# Side-chain recognition of ribosomal protein uL23 by a minibinder

The target was the large ribosomal subunit protein uL23 of Francisella tularensis subsp. novicida: MSSQEKLLKTVIRPHVSDKTYGLSDANSTIVFEVARFANKQDVKNAVEKLFEVKVESVNILNVKGKARRFGRVEGRTKAWKKAYVKLAEGHDINFVGAE

The starting binder was a helical miniprotein of 92 residues: SREEEVRELYEVMKRVLRAASEEEKRHVRRLYELFKNADEEDKSAVRNALFNMFYRLMKRAGDKRYRRHMRVFGRLSNEELKEMIRRVIEAQ

Predicted structure:
Amino acid sequence: MSSQEKLLKTVIRPHVSDKTYGLSDANSTIVFEVARFANKQDVKNAVEKLFEVKVESVNILNVKGKARRFGRVEGRTKAWKKAYVKLAEGHDINFVGAE
Amino acid sequence: SREEEVRELYEVMKRVLRAASEEEKRHVRRLYELFKNADEEDKSAVRNALFNMFYRLMKRAGDKRYRRHMRVFGRLSNEELKEMIRRVIEAQ
Repeated sequence: MSSQEKLLKTVIRPHVSDKTYGLSDANSTIVFEVARFANKQDVKNAVEKLFEVKVESVNILNVKGKARRFGRVEGRTKAWKKAYVKLAEGHDINFVGAE
Repeated sequence: SREEEVRELYEVMKRVLRAASEEEKRHVRRLYELFKNADEEDKSAVRNALFNMFYRLMKRAGDKRYRRHMRVFGRLSNEELKEMIRRVIEAQ
């Protein structure tokens, strides 16, 4: 996997539900879904290079998959990795629906 | 109309990129190359980076309608966005 491909695969998408609590406004913290292979340094590198910002810290949370209980369809929600990315002062990142 | 909104977005993007630093212009070109070459599931990461770059450029330029323009940006399909970024870069 090329280093550029790794950057693209590291940060999958912003996670909107955490953003609704005003985290990005108050603490300059953005929440992303990230690849399962990603460690804190991978996330920091990807975010800094893609968005040209300075990242102060990254905290990772592994979110477990849940079994679906709909009787006609059986399956699981996918486990995923959540990253809380705190930006250095004076930096921000804006997404569709960020306001 | 949608066509008018898209045309206005294009004109603003051209203007703000032309005024951007050489480093910022290079970053937009790098993101465009990543966008062109990414498979569909990876395009969203680059799309978010492009959104953030132009949001920043428009806001810095004092464009009073930047939120409206960036909403139009967000509604573009991947193919529409690819073509728009290409045209914006080539107009420099």

The site combined helical residues of the target, notably Leu8, Lys9, Leu50 and Phe51, with loop residues including Glu52 and the stretch from Asp92 to Val96. The binder addressed this mixed hydrophobic and charged surface mainly through its second and third helices.

Structures and outcomes alike were computed rather than measured, each effect on binding being judged from a predicted interface. Every candidate was compared with the reference, the best design up to that point. Below, target residues are marked as such, and all others belong to the binder.

## 1. Glu23→Lys and His27→Phe

When Glu23→Lys and His27→Phe were put into the second helix, predicted affinity held. Glu23 had placed a negative charge near target Glu52, which lysine only grazed. Phe27 still lay against that glutamate but could not make histidine's hydrogen bond to the backbone of target Leu50. Relief of repulsion may have offset the lost bond. Neither replacement was kept.

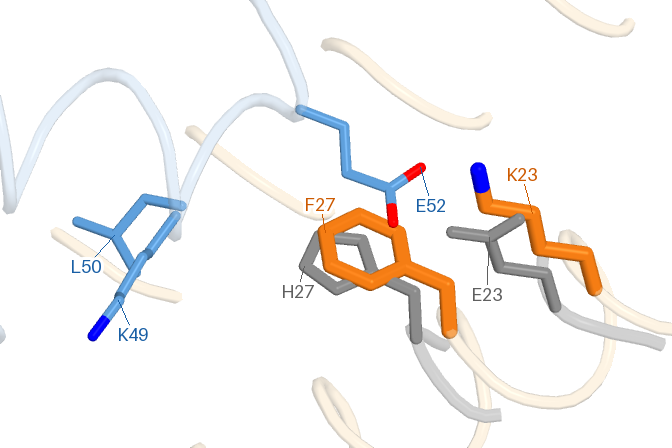
His27→Phe and Glu23→Lys beside target Lys49, Leu50 and Glu52, with old side chains in gray, new ones in orange and target residues in blue. The close-ups each come from a single predicted structure, whose polar contacts are dashed; only those that persist from model to model count as bonds in the text.

## 2. Val46→Tyr and Gly74→Val

The binder was changed by Val46→Tyr and Gly74→Val, and the predicted result was severe impairment. Val46, in the third helix, had rested on target Leu8, while Gly74, in the fourth, had brushed target Val96. The candidate could not be placed reliably on the target and was discarded. Added bulk at either position was a plausible cause, but there were no dependable new contacts to examine.

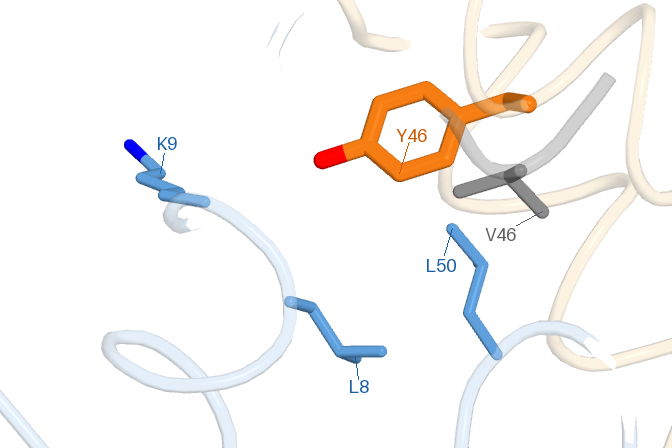
Val46→Tyr with target Leu8, Lys9 and Leu50.

## 3. Arg67→Tyr

The Arg67→Tyr candidate was predicted to be affinity-neutral. In the fourth helix, arginine's marginal contact with target Glu99 gave way to a ring lying against target Val96, while binder Phe51 lost contact with target Asn94. The gain and loss may have balanced, and the reference stood.

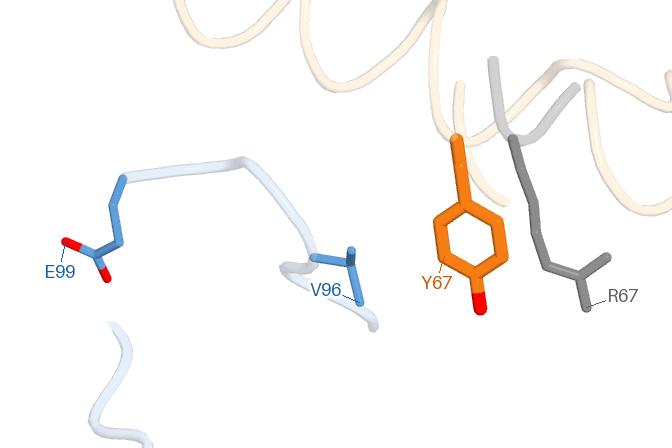
Arg67→Tyr with target Val96 and Glu99.

## 4. Leu34→Tyr and Glu41→Asp

Leu34→Tyr and Glu41→Asp, when placed in the reference, left predicted binding about where it was. Tyr34, in the second helix, kept leucine's contacts with target Gln4 and Leu8 and also reached target Leu7 and Leu50. In the third helix, the shorter Asp41 gave up the salt bridge to target Lys9. Wider packing may have compensated, or neither change mattered much. Neither was retained.

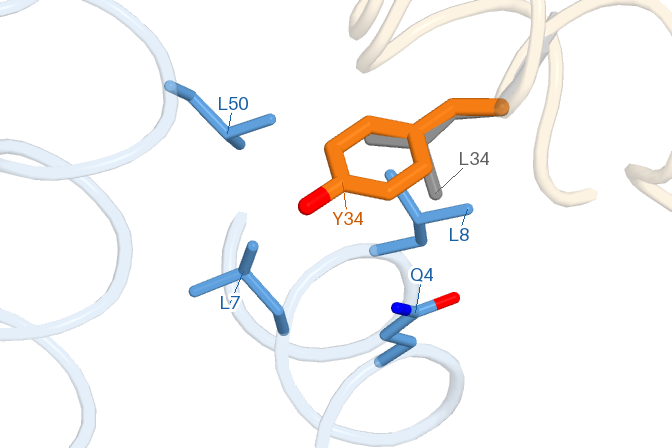
Leu34→Tyr with target Gln4, Leu7, Leu8 and Leu50.

## 5. Phe51→Tyr and Tyr55→His

When Phe51→Tyr and Tyr55→His were put into the binder's third helix, predicted affinity rose. Tyr51 lay along target Asn94, Phe95 and Val96 as phenylalanine had, and His55 took over the contact with target Asn94. These unchanged contacts did not explain the gain, although an added hydroxyl or a smaller polar ring might have suited this partly polar loop. Both replacements were carried forward.

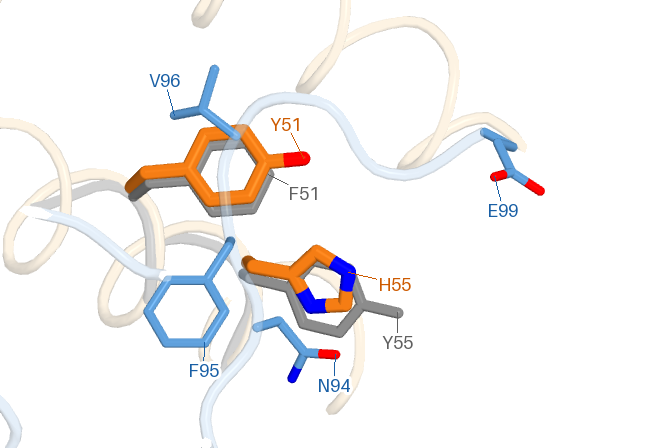
Phe51→Tyr and Tyr55→His with target Asn94, Phe95, Val96 and Glu99.

## 6. Asn52→Trp

The third helix was changed by Asn52→Trp, and a large impairment of predicted binding followed. Asparagine had fitted against target Phe51 and Ile93 while hydrogen-bonding to the backbone of target Asn94. Tryptophan touched all of these and target Asp92, but lost the bond. Elsewhere, Ala45 and Asn48 gained contact with target Val11 and Pro14, respectively, and Asp42 came away from target Leu8. The bulky ring probably disturbed a close polar fit that extra surface contact could not replace. Asn52 stayed.

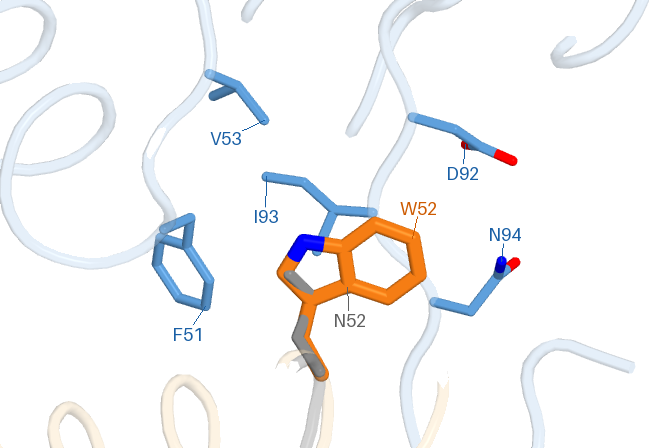
Asn52→Trp with target Phe51, Asp92, Ile93 and Asn94.

## 7. Ser44→Ile

The Ser44→Ile candidate was classed as neutral in predicted affinity. This third-helix position exchanged a hydrogen bond to the backbone of target Ile12 for packing against target Arg13. Asn48 gained contact with target Pro14, and Asp39 replaced Glu41 as a partner of target Lys9. The exchanges appeared roughly even, and serine was kept.

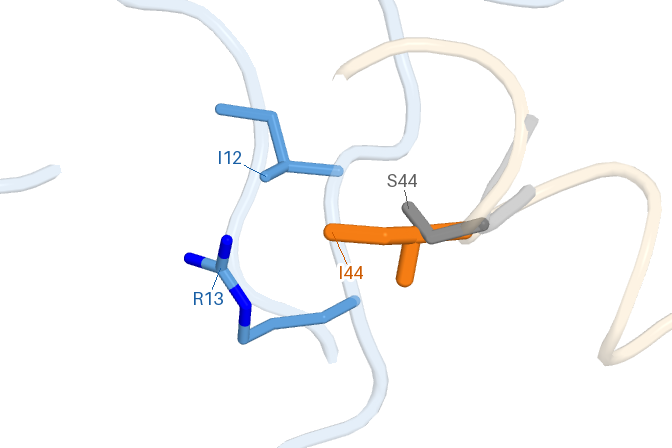
Ser44→Ile with target Ile12 and Arg13.

## 8. His27→Asn and His55→Asn

His27→Asn and His55→Asn, placed in the reference, shifted predicted binding sharply for the worse. Asn27 touched target Leu50 but lacked histidine's hydrogen bond to its backbone and the contact with target Glu52. Asn55 no longer held target Asn94, and the binder sat in a different pose. The rings may have helped to set its orientation, though the loss could not be assigned to either alone. Both histidines remained.

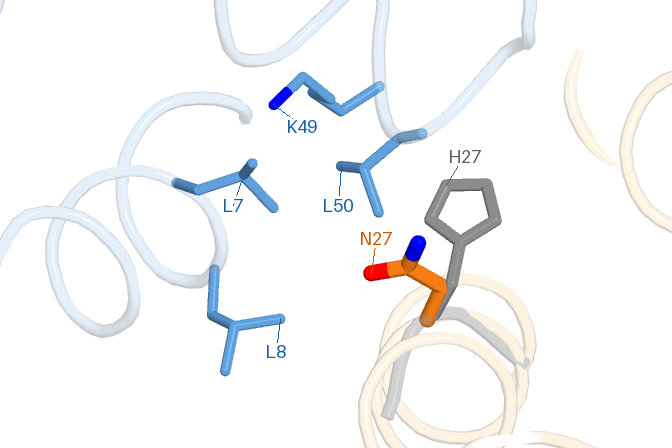
His27→Asn with target Leu7, Leu8, Lys49 and Leu50, the old binder overlaid on the new pose.

## 9. Asp42→Gln

When Asp42→Gln was put into the third helix, predicted affinity fell. Glutamine still lay against target Leu8 and Lys9 but made no salt bridge to the lysine. Glu41 lost its bridge too, while Asn48 gained contact with target Pro14. The longer, neutral side chain may have fitted poorly in a design with no other acid engaging that lysine. The replacement was dropped.

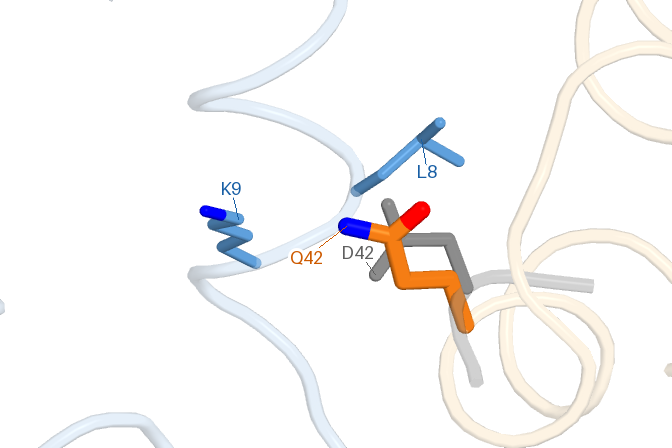
Asp42→Gln with target Leu8 and Lys9.

## 10. Met53→Leu

The binder was changed by Met53→Leu, with no net effect on predicted binding. Methionine, in the third helix, had only skimmed target Glu52, and leucine made no lasting contact. The position seemed peripheral to recognition, and the reference was unchanged.

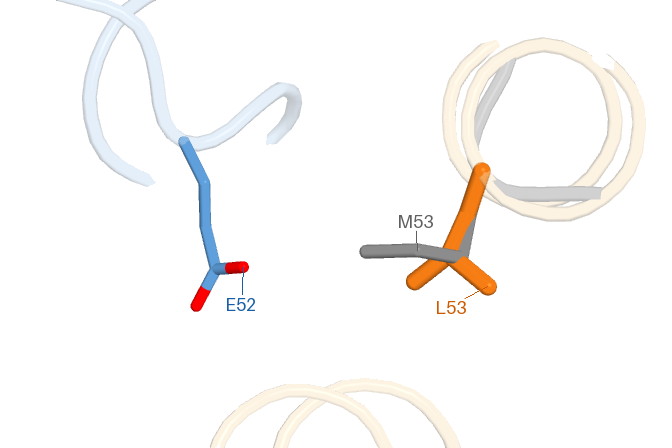
Met53→Leu with target Glu52.

## 11. Arg30→Glu and Ala45→Ile

The candidate bearing Arg30→Glu and Ala45→Ile was predicted to be affinity-enhancing. Arg30, in the second helix, had scarcely reached target Glu52, whereas glutamate formed a salt bridge with target Lys49. Ala45, in the third, had been in faint contact with target Leu8, Val11 and Leu50, whereas isoleucine settled against target Val11 and Phe51. Asn48 also gained a hydrogen bond to the backbone of target Val96, and Asp39 took over from Glu41 at target Lys9.

Better charge pairing, the filling of a hydrophobic gap, or both could have accounted for the gain. The pair entered the reference together.

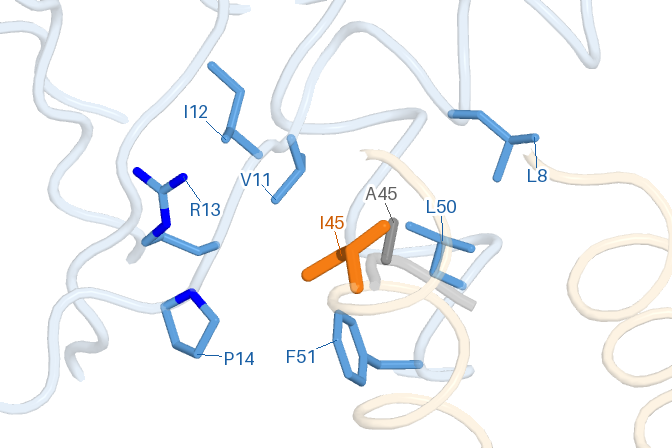
Ala45→Ile among target Leu8, Val11, Pro14, Leu50 and Phe51.

## 12. Leu34→Met

Leu34→Met, placed in the new reference, left predicted binding essentially unmoved. Methionine covered target Gln4 and Leu8 just as leucine had, suggesting that a flexible hydrophobic chain of similar size served equally well. Leucine was retained.

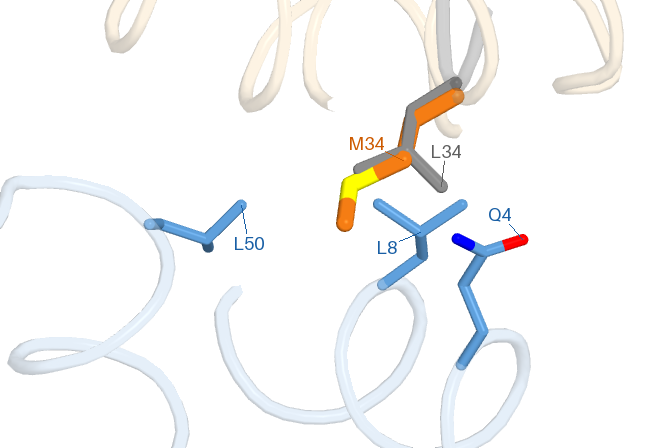
Leu34→Met with target Gln4, Leu8 and Leu50.

## 13. Arg56→Lys

When Arg56→Lys was put into the third helix, predicted affinity held. Arginine had donated hydrogen bonds to the backbone of target Phe51 and Asp92, while lysine preserved the charge but found no stable partner. Those bonds apparently added little, perhaps because water competed for them. The reference kept arginine.

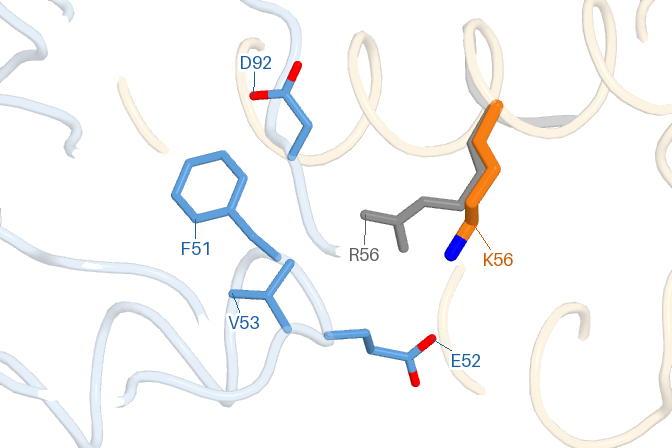
Arg56→Lys with target Phe51, Glu52, Val53 and Asp92.

## 14. Leu34→Ile and Tyr51→Phe

The binder was changed by Leu34→Ile and Tyr51→Phe, and predicted binding was impaired. Ile34 still met target Gln4 and Leu8, and binder Phe51 still met target Asn94, Phe95 and Val96, so the contacts offered no explanation. A useful role for the tyrosine hydroxyl would agree with candidate 5, but β-branched isoleucine might also have suited the helix less well. Neither replacement was adopted.

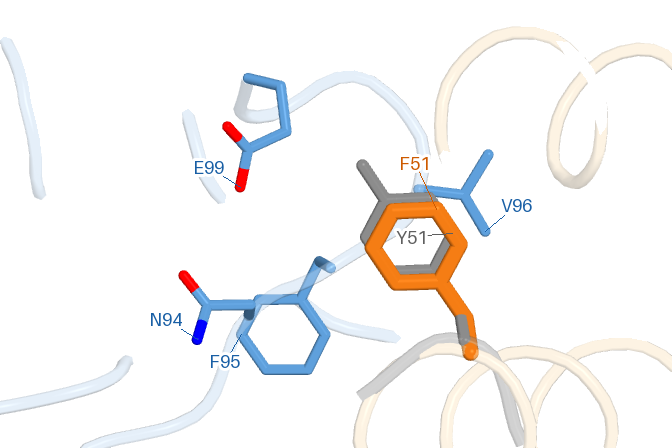
Tyr51→Phe with target Asn94, Phe95, Val96 and Glu99.

## 15. Arg47→Lys

The Arg47→Lys candidate was computed to be affinity-enhancing. Arginine at this third-helix position had made no persistent contact, whereas lysine lay against target Val96, presumably through its methylene groups. Asn48 also closed onto that valine, and Glu41 regained its salt bridge with target Lys9. With charge conserved, the benefit probably came from lysine's slimmer shape. The replacement was carried forward.

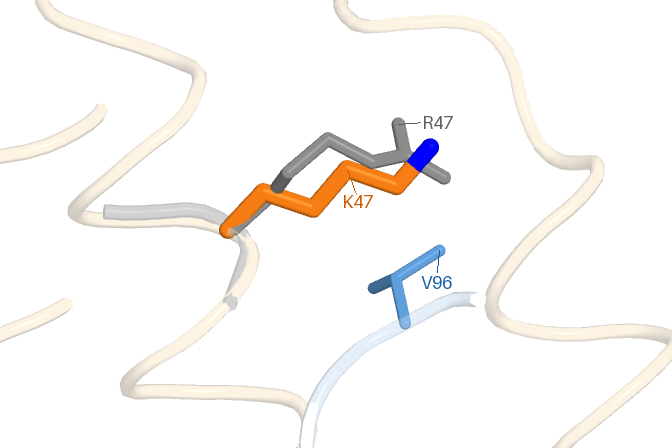
Arg47→Lys with target Val96.

## 16. Asp39→Glu

Asp39→Glu, placed in the loop between the second and third helices, left predicted binding much as it was. The longer acid did not maintain aspartate's salt bridge with target Lys9. Glu41 and Asp42 also paired with that lysine, which may have made the bridge dispensable. The reference stood.

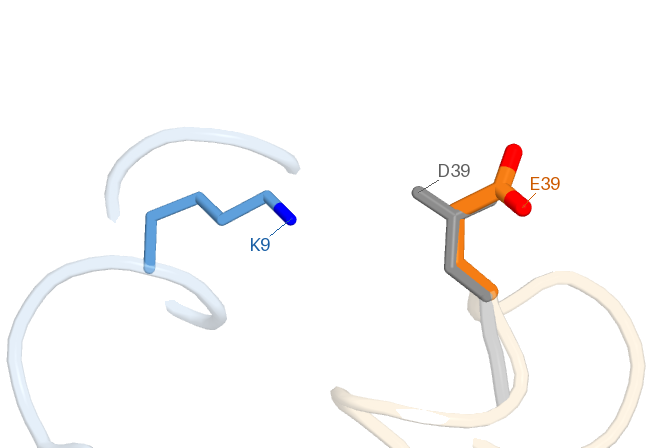
Asp39→Glu with target Lys9.

## 17. Asp42→Ser

When Asp42→Ser was put into the binder, predicted affinity held. Serine only grazed target Leu8 and Lys9, and the salt bridges from positions 41 and 42 were lost. The same bridges had disappeared with glutamine in candidate 9, so their loss alone could not explain that decline. The smaller serine may have been easier to accommodate, or Asp39, by now paired with the lysine, may have sufficed. Aspartate was kept.

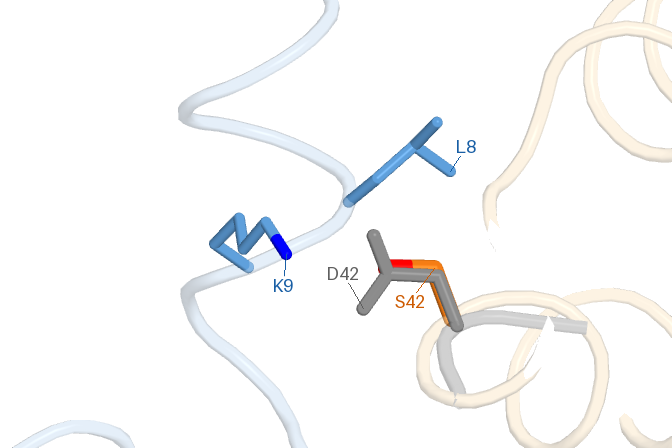
Asp42→Ser with target Leu8 and Lys9.

## 18. His27→Tyr and Asn48→Ile

The binder was changed by His27→Tyr and Asn48→Ile, and the predicted consequence was weaker binding. Tyr27 kept the hydrogen bond to the backbone of target Leu50 but lost the one histidine made to target Glu52. Ile48, in the third helix, touched target Pro14, Phe51 and Phe95 but gave up asparagine's packing and backbone hydrogen bond at target Val96.

Tyr51 bonded to that backbone instead and reached target Gly97 and Ala98. However, Glu30 and Glu41 lost their salt bridges, and Ile45 left target Phe51. This rearrangement apparently cost more than it returned, though neither replacement could be singled out. Both were set aside.

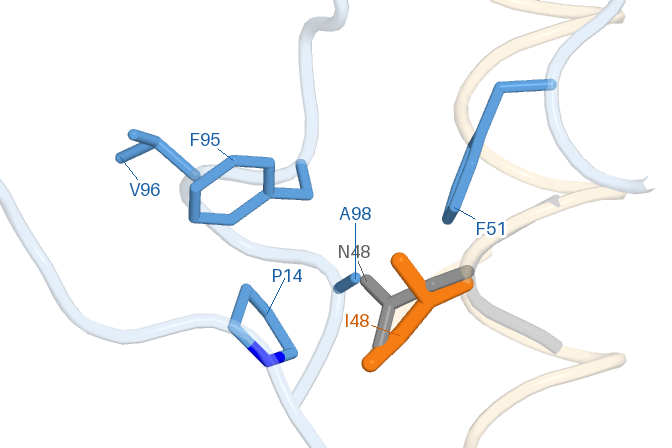
Asn48→Ile with target Pro14, Phe51, Phe95, Val96 and Ala98.

## The final design and the preferences of the site

The best design in the series was candidate 15: SREEEVRELYEVMKRVLRAASEEEKRHVRELYELFKNADEEDKSIVKNALYNMFHRLMKRAGDKRYRRHMRVFGRLSNEELKEMIRRVIEAQ

It differed from the start by Arg30→Glu, Ala45→Ile, Arg47→Lys, Phe51→Tyr and Tyr55→His. Its predicted binding was far better, and its interface was modelled with confidence.

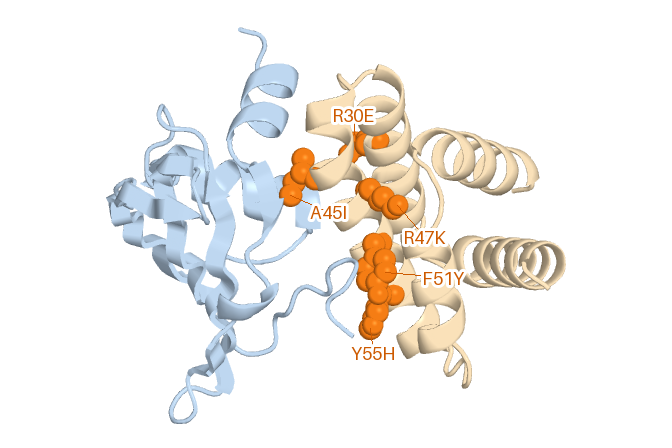
The whole final complex, with the target in pale blue, the binder in pale orange and side chains that differ from the start as orange spheres.

The predictions favored an interface carried by the third helix. Nonpolar Ile45 and Ala49 covered the patch formed by target Val11, Leu50 and Phe51, while the compact amides of Asn48 and Asn52 bonded to the backbone of target Val96 and Asn94. Along the same target loop, lysine was preferred to arginine at binder position 47, and Tyr51 with His55 was the favored pair of rings. On the second helix, the favored design set His27 against target Leu50 and Glu52 and an acid at position 30 opposite target Lys49. Among the retained replacements, only Lys47 showed its benefit in isolation.

The edges were more permissive. Acids at positions 39, 41 and 42 surrounded target Lys9, though none appeared individually indispensable. Position 34 accepted leucine or methionine, and positions 44, 53, 56 and 67 tolerated the replacements tried.

The predictions argued against tryptophan at position 52 and glutamine at 42. They also disfavored, as pairs, added bulk at 46 and 74, asparagines at 27 and 55, Ile34 with Phe51, and Tyr27 with Ile48. Overall, they favored side chains that fitted the available space and preserved the asparagines' hydrogen bonds to the target backbone over those that simply touched more of the surface.